Q: How does a small protein grip a surface of strands and loops where nonpolar side chains lie among aspartates, serines and arginines? The target is a gamma-glutamylcyclotransferase family protein from Streptomyces, possibly one domain of it, and the binder has 83 residues.

Target: MDRSSGYGVGPSAEPVGSARGDTTMSNLPVFVYGTLRPGQCNHDDYLAGRYRQAVPAIAPGHVMYAQDVPIVSDGDSSVTGDLIFLRSEVYDDTLRRLDRLEGTADSGGPGLYCRVIRAVLTVRSDGGGVDAWIYHATPATQQRFHGAPRVLSGDWLAHSPRGHGPCTNKR

Starting binder: MPKELQIAALRYLIKKIERGDRKFNAREVAGYTVYPLAGFVVVADDSADPSDEELQRFAREVGATQVLTYSQAKAKVEELEAQ

A model of the two together, with the target as the first chain:
């Protein structure tokens, strides 16, 4: 049933998919900043038991707007979140499930969000970033939410600490 | 914000300034190139006055609590590491 111990040996370095930064034989982690963060309402359904490590992280070059969920796009600020290192045996499957949750065009969704590679900072960063997947709004989606308040801190949990209610089927 | 992540952010900005890399974070404020990240605004030019009202207003707009020059950012890393 639950293999959520996440603790223990690292995942296999077996090749997967197509995304290969300069890290040999390693899958890219996923940066999450909203309902997928540890303790948030989508985390258990989509990520629990599927990663070996989650660490605090910052995505520079991103801006966050406040709605029922955070809206994040490229921009002139930073976003606080967590970097999720997926187990290799569920890497492709987990990304497919996340793509459906976020509604990417490749998953048959409306394409309001896309999965891209961006550098993020972790507690282990030594002046450089770590390449990671991030789901963020396209420019068209950002335009739709142009009037929404900015989350100036970039930290959704600090902005909306009561956001622990039942998730809708939205991201 | 964890101290170690503040250190990582400052080191990231210090390296961007040293490389002349203005992508994503660089802004022009009060005649200076500045870099907001993780509660800091780092000003590339050490001749800047961190107490400048326009710099301080920009810091508040981006949710930063400190404005540092490049040299002060390097010193801040040392300070945080000593804690």
């Amino acid at each position: 049933m639950d293999r959520s111990s996440g603790y223990g040996v690292g995942p296999s370095a077996e090749p997967v998919g197509s995304a290969r930064g300069d890290t040999t034989m390693s899958n890219l982690p996923v940066f999450v900043y909203g309902t997928l963060r540890p303790g948030q309402c989508n985390h258990d359904d989509y990520l629990a038991g599927r990663y070996r490590q989650a660490v605090p992280a910052i995505a520079p070059g991103h801006v966050m707007y406040a709605q029922d969920v955070p809206i994040v796009s490229d921009g002139d600020s930073s976003v606080t979140g967590d970097l999720i290192f997926l187990r290799s045996e569920v890497y492709d499957d987990t990304l497919r499930r996340l793509d459906r949750l976020e509604g990417t065009a490749d998953s048959g969704g409306p394409g309001l969000y896309c999965r891209v590679i961006r550098a993020v900072l972790t507690v282990r960063s030594d002046g450089g970033g770590v390449d990671a997947w991030i789901y963020h709004a396209t420019p068209a989606t950002q335009q739709r939410f142009h009037g929404a308040p900015r989350v100036l801190s970039g930290d959704w949990l600090a902005h909306s600490p009561r956001g622990h209610g039942p998730c809708t089927n939205k991201r | 914000m964890p101290k170690e992540l503040q250190i990582a952010a400052l080191r990231y900005l210090i390296k961007k300034i040293e490389r002349g890399d203005r992508k994503f974070n660089a802004r022009e404020v009060a005649g200076y190139t500045v870099y907001p990240l993780a509660g800091f605004v780092v000003v590339a030019d050490d001749s800047a006055d961190p107490s400048d009202e326009e710099l301080q207003r920009f810091a508040r707009e981006v949710g930063a609590t400190q404005v540092l020059t490049y040299s002060q950012a390097k010193a801040k890393v040392e300070e945080l590491e000593a804690q």

A: It has to cover nonpolar surface without stranding polar groups away from water. All structures and binding effects here are computed, and none is an experimental measurement.

At the start, binder helix 1 lays L5 against target P56, A57, I58, T122 and V123, and Y12 against target P60 and L121. Binder L37 also meets target P60, while binder R27 forms a salt bridge with target D76. Each candidate is compared with the incumbent, the best design so far.

Q: What does K3R do in helix 1?

A: Computed binding holds level, so the starting design stays. Neither positive side chain touches the target steadily. The pose shifts, bringing binder F24 against target G75 and D76 but breaking the R27 salt bridge, among other exchanges that may cancel.

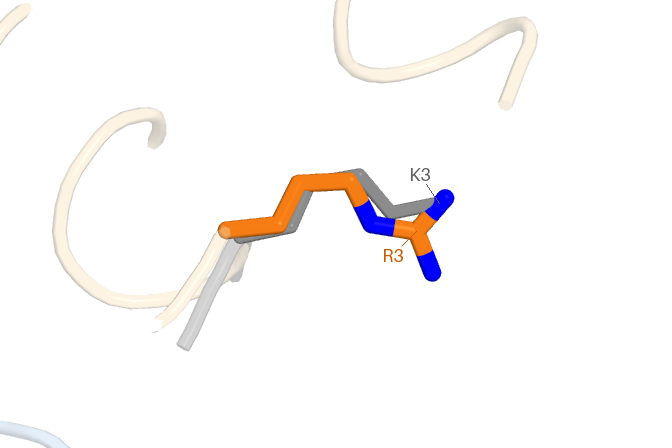
Binder substitution K3R, with the old binder laid onto the new pose and no target residue close enough to draw; close-ups show old side chains gray, new ones orange and target residues blue. Dashes in these pictures mark polar contacts in a single prediction; only those that persist from model to model count as bonds in the text.

Q: And L37A, in strand 2?

A: Computed binding goes up, making this the incumbent. Leucine rests on target P60, whereas alanine only grazes P60 and S78. Binder R11 now reaches target D126 and binder P36 meets target D76, though binder L5 loses target P56 and I58. The smaller side chain may let the strand settle more comfortably.

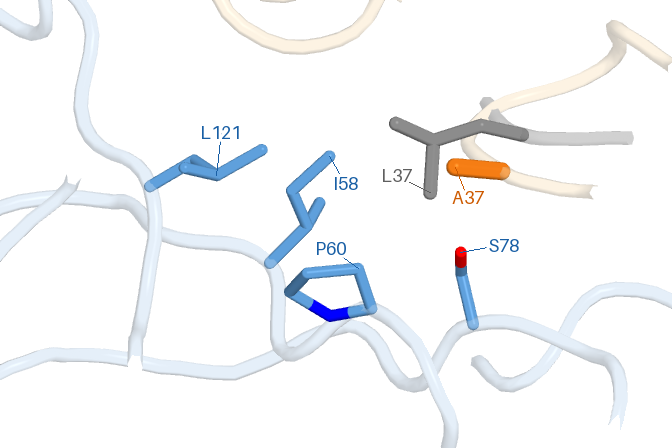
Binder L37A with target I58, P60, S78 and L121.

Q: How does F58L fare in helix 2?

A: It sends computed binding down and is dropped. Phenylalanine brushes target D76, while leucine has no lasting target contact. Binder R11 loses target D126, although binder L5 and A38 gain target P56 and I58 respectively. These mixed changes offer no clear cause.

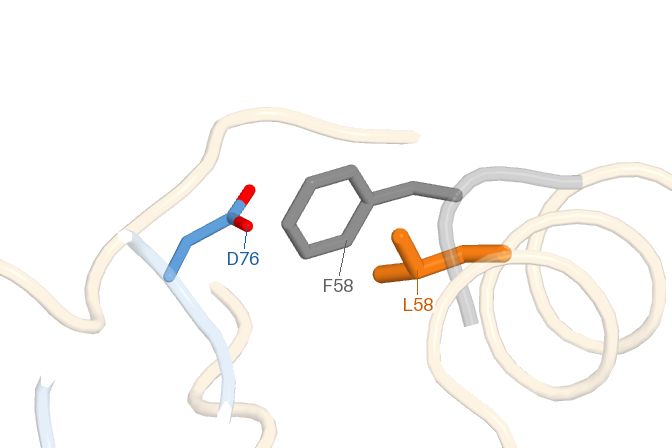
Binder F58L with target D76.

Q: What about P2I, near the N-terminus, together with F58H?

A: Computed binding goes up, and both substitutions join L37A in the incumbent. Isoleucine gives binder position 2 a new nonpolar contact with target P56. Histidine skims target D76 as phenylalanine does, and binder R11 loses target D126. The new contact could help, but neither substitution is tested alone.

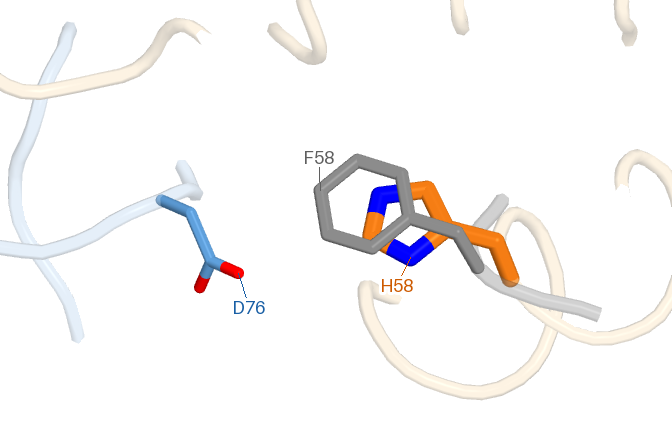
Binder F58H with target D76.

Q: Does P36I, in strand 2, change anything?

A: Computed binding is about the same, and proline stays. Both side chains lie against target D76, so one hydrocarbon contact seems to replace another. Binder N25 loses target G61 at no evident net cost.

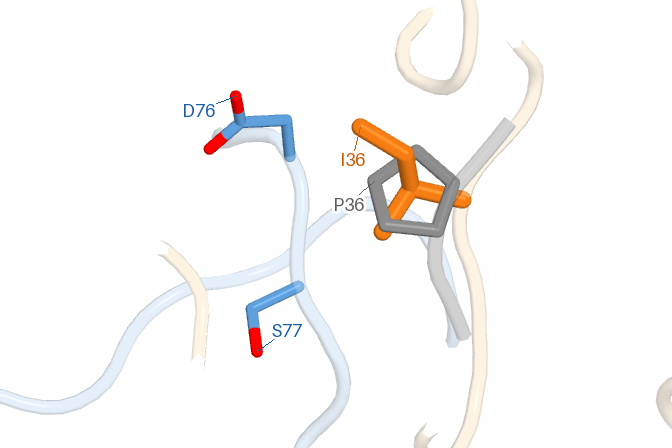
Binder P36I with target D76 and S77.

Q: What happens with A9K in helix 1?

A: Computed binding goes down sharply, so it is discarded. Alanine sits just within reach of target I58 and L121; with lysine, no reliable bound arrangement emerges. A long, charged side chain probably cannot fit beside these nonpolar residues and stay hydrated.

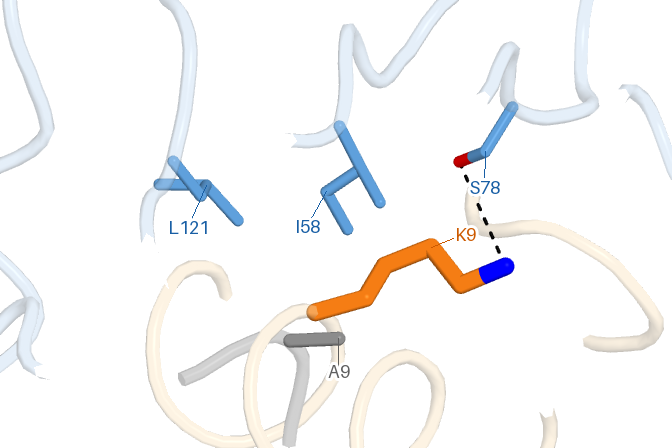
Binder A9K with target I58, S78 and L121.

Q: Suppose loop substitution F24H comes with A37L, restoring the leucine?

A: The pair takes computed binding down, and neither is kept. In the incumbent, F24 lies against target D74 and R118; histidine merely brushes target G61 and G75. Leucine regains target P60, but binder V62 loses its backbone hydrogen bond to target S77 and binder P36 leaves target D76. This fits the earlier preference for alanine at 37, though histidine may also contribute.

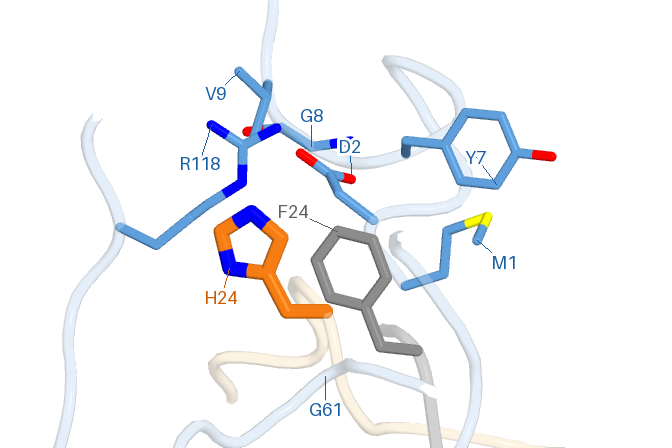
Binder F24H with target residues including G61 and R118.

Q: And L5F in helix 1, combined with A37S?

A: Down goes computed binding, by a wide margin, and the incumbent stands. Binder L5 normally nestles among target P56, A57, T122 and V123, and A37 grazes target S78, but this candidate has no dependable placement. A rigid ring may overfill leucine's space, or serine's hydroxyl may lack a partner.

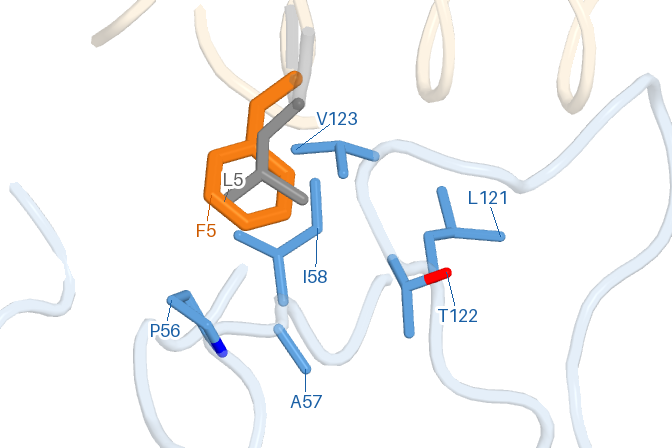
Binder L5F with target P56, A57, I58, L121, T122 and V123.

Q: How about Y12R in helix 1 with N25P in a loop?

A: Computed binding goes far down, and both are set aside. Binder Y12 covers target P60 and L121, and N25 touches target G61; after substitution, the binder's position is uncertain. Arginine brings charge to a nonpolar patch and proline restricts the loop's backbone, so either could be responsible.

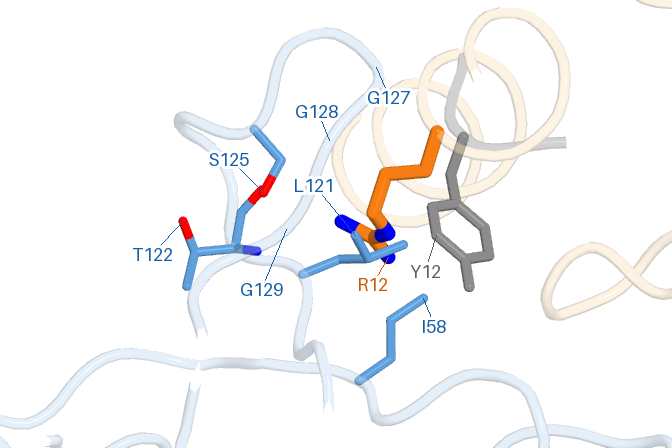
Binder Y12R, with the variant laid onto the earlier design's pose, beside target residues including I58, L121 and G127.

Q: What comes of V62L in helix 2?

A: Computed binding goes down steeply, so valine remains. Leucine still meets target D76, but the backbone hydrogen bond to target S77 disappears, as does binder F24's contact with target D74. The longer side chain may push the backbone out of hydrogen-bonding position.

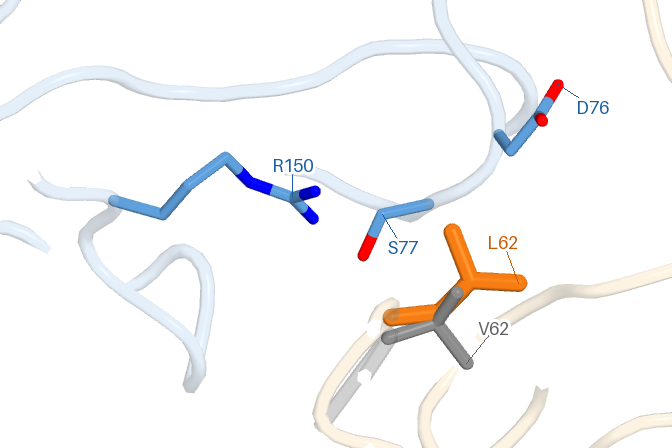
Binder V62L with target D76, S77 and R150.

Q: What about M1L at the N-terminus alongside Y12F?

A: Computed binding hardly moves, and the incumbent is retained. Leucine takes over methionine's contact with target I58, and phenylalanine covers target P60 and L121 as tyrosine does. That suggests the ring matters more than its hydroxyl.

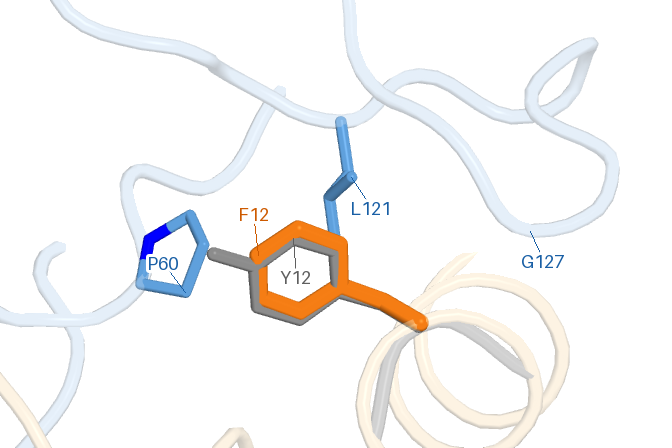
Binder Y12F with target P60, L121 and G127.

Q: How does P36A do in strand 2?

A: Computed binding goes up substantially, and this becomes the incumbent. Proline presses against target D76, while alanine only skims D76 and S77; binder N25 also loses its hold on target G61. The contacts do not explain the gain. Removing proline frees the backbone, but isoleucine does that too without benefit.

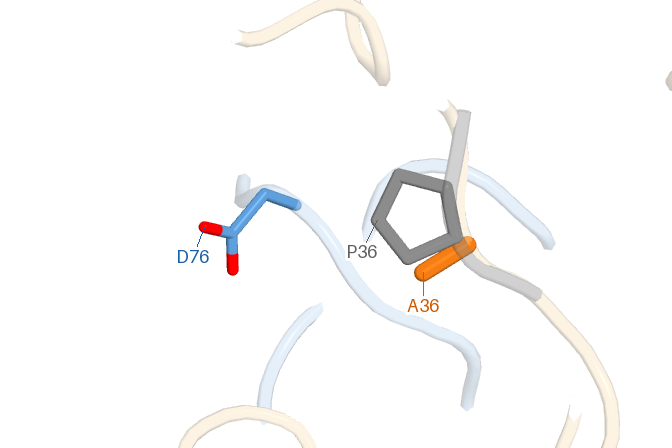
Binder P36A with target D76.

Q: And L5I paired with N25K?

A: Computed binding goes down a long way, so neither carries forward. Isoleucine keeps target T122 and V123 but trades P56 and A57 for I58, which binder M1 loses. Where asparagine only brushes the target, lysine lies against G61 and G75 and forms a salt bridge with D74. Isoleucine's branching near the backbone may fit poorly, or lysine may be costly to dehydrate. A new salt bridge evidently does not guarantee improvement.

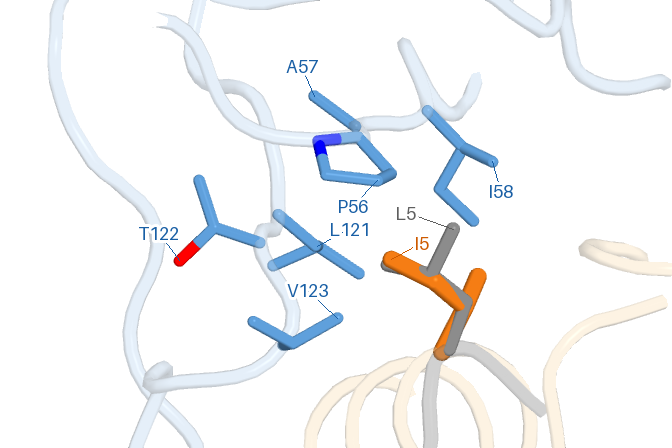
Binder L5I with target P56, A57, I58, L121, T122 and V123.

Q: What do R60V and E61N do in helix 2?

A: They leave computed binding essentially unchanged and are not adopted. Before and after, both binder positions graze target L152, and 61 also grazes target R150. Their charges seem to matter little together at this fringe.

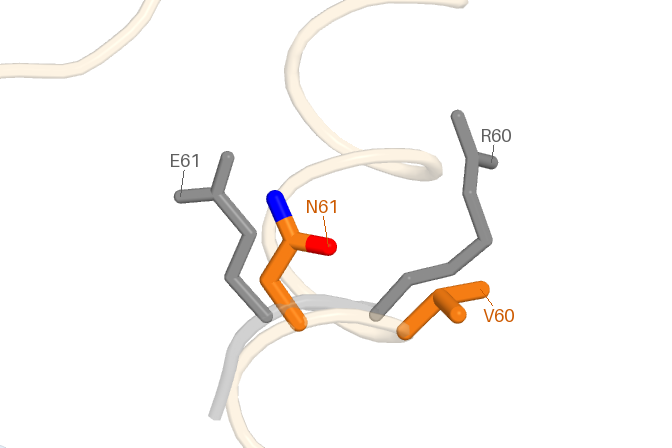
Binder R60V and E61N, with no target residue close enough to draw.

Q: What if strand 2 takes A36W?

A: Computed binding stays roughly level, and alanine is kept. Tryptophan goes beyond alanine's light touch, lying against target D76 and hydrogen bonding to its backbone. Meanwhile binder I7 and A8 gain contacts along target L121 to V123, as binder L5 loses target T122 and V123 and M1 loses target I58. These changes may offset one another. Small size alone cannot explain alanine's advantage over proline.

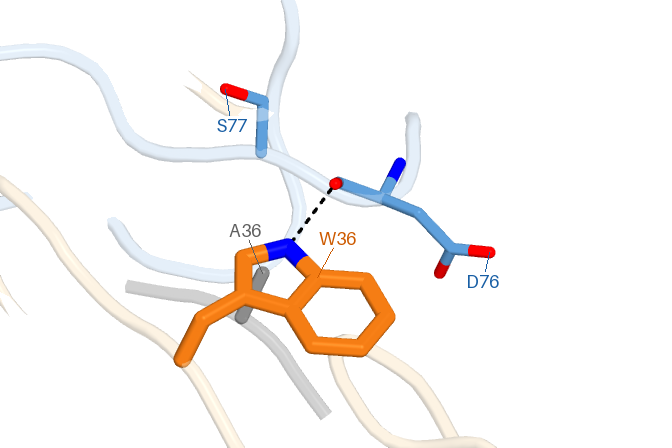
Binder A36W with target D76 and S77.

Q: How does I2F fare with Y12T?

A: Computed binding goes down heavily, and the incumbent holds. Binder I2 now only brushes target P56 and V123, whereas Y12 covers target P60 and L121; the candidate finds no trustworthy pose. Threonine is probably too short to replace the ring, although I2F may share the blame.

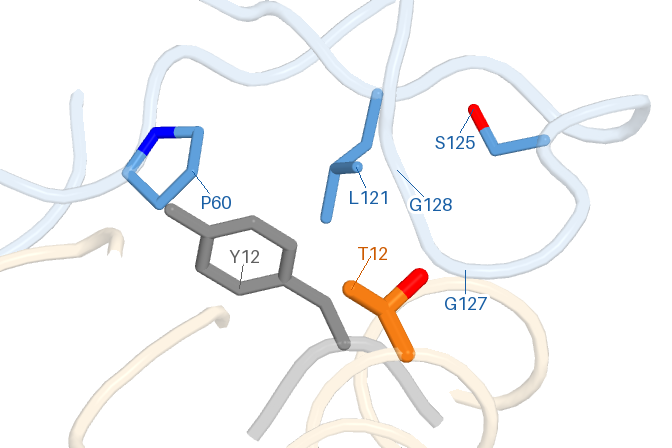
Binder Y12T with target P60, L121, S125, G127 and G128.

Q: And R11K with Y12I, side by side in helix 1?

A: The pair drives computed binding far down and is rejected. The incumbent has a salt bridge from R11 to target D126 next to Y12's contacts with target P60 and L121, but this candidate cannot be placed with confidence. Lysine keeps the charge and isoleucine is nonpolar, so reach and shape may matter at either position.

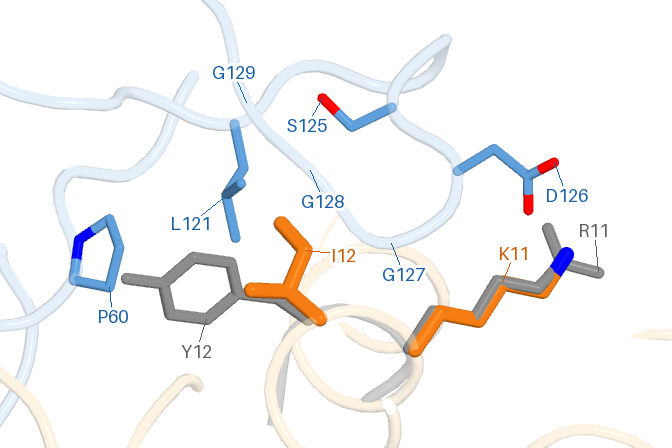
Binder R11K and Y12I, with the variant laid onto the earlier design's pose, beside target residues including P60, L121 and D126.

Q: What does G63A do in the loop after helix 2?

A: Computed binding goes down, so glycine stays. The added methyl turns a glancing contact with target L152 into a firmer one, yet brings no benefit. Glycine may permit a backbone turn that alanine strains.

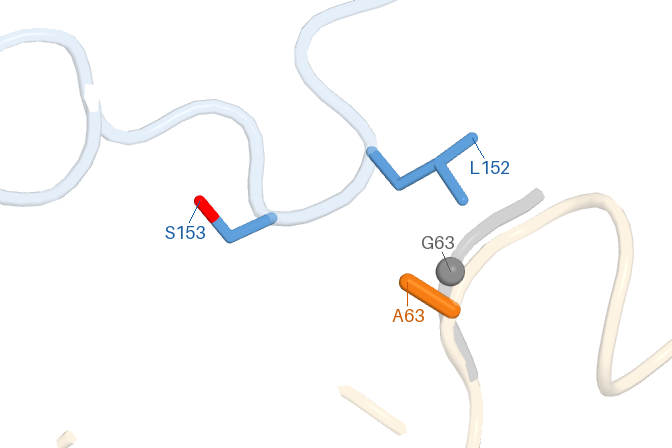
Binder G63A with target L152 and S153.

Q: Which design comes out best overall?

A: The one carrying P2I, P36A, L37A and F58H. Its computed binding is far above the start's, and its interface is predicted with confidence.

Final binder: MIKELQIAALRYLIKKIERGDRKFNAREVAGYTVYAAAGFVVVADDSADPSDEELQRHAREVGATQVLTYSQAKAKVEELEAQ

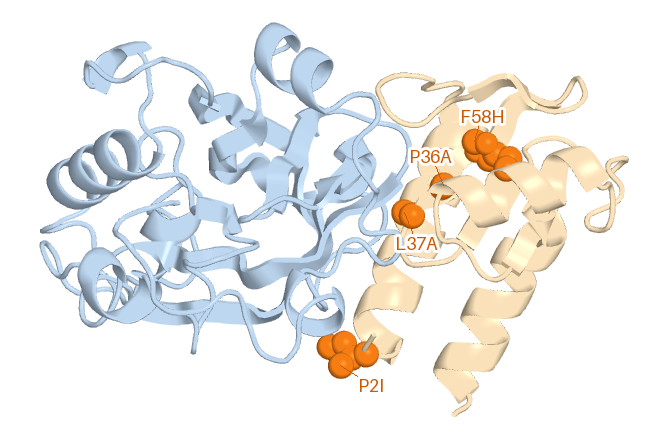
The whole final complex, with the target pale blue, the binder pale orange and side chains that differ from the start as orange spheres.

Q: What does this target want from a binder?

A: The predictions favor a closely fitted nonpolar face on helix 1: leucine at binder position 5 against target P56, A57, T122 and V123, alanine at 9, and an aromatic ring at 12 over target P60 and L121. The evidence at 5 and 12 comes from paired substitutions. Binder M1, E4, K15 and F24 extend the contact to target I58, V123, G127 and G61, respectively.

Polar links complete the modelled interface: salt bridges from binder R11 to target D126 and binder R27 to target D76, and backbone hydrogen bonds from binder A38 to target S78 and binder V62 to target S77. The predictions favor alanine at binder 36 and 37, with tryptophan comparable at 36, and isoleucine at 2 together with histidine at 58.

They argue against lysine at binder 9, leucine at 37, 58 or 62, and replacing G63 with alanine, and they urge caution about losing the ring at 12. On this surface, an added contact is no assurance of better predicted binding.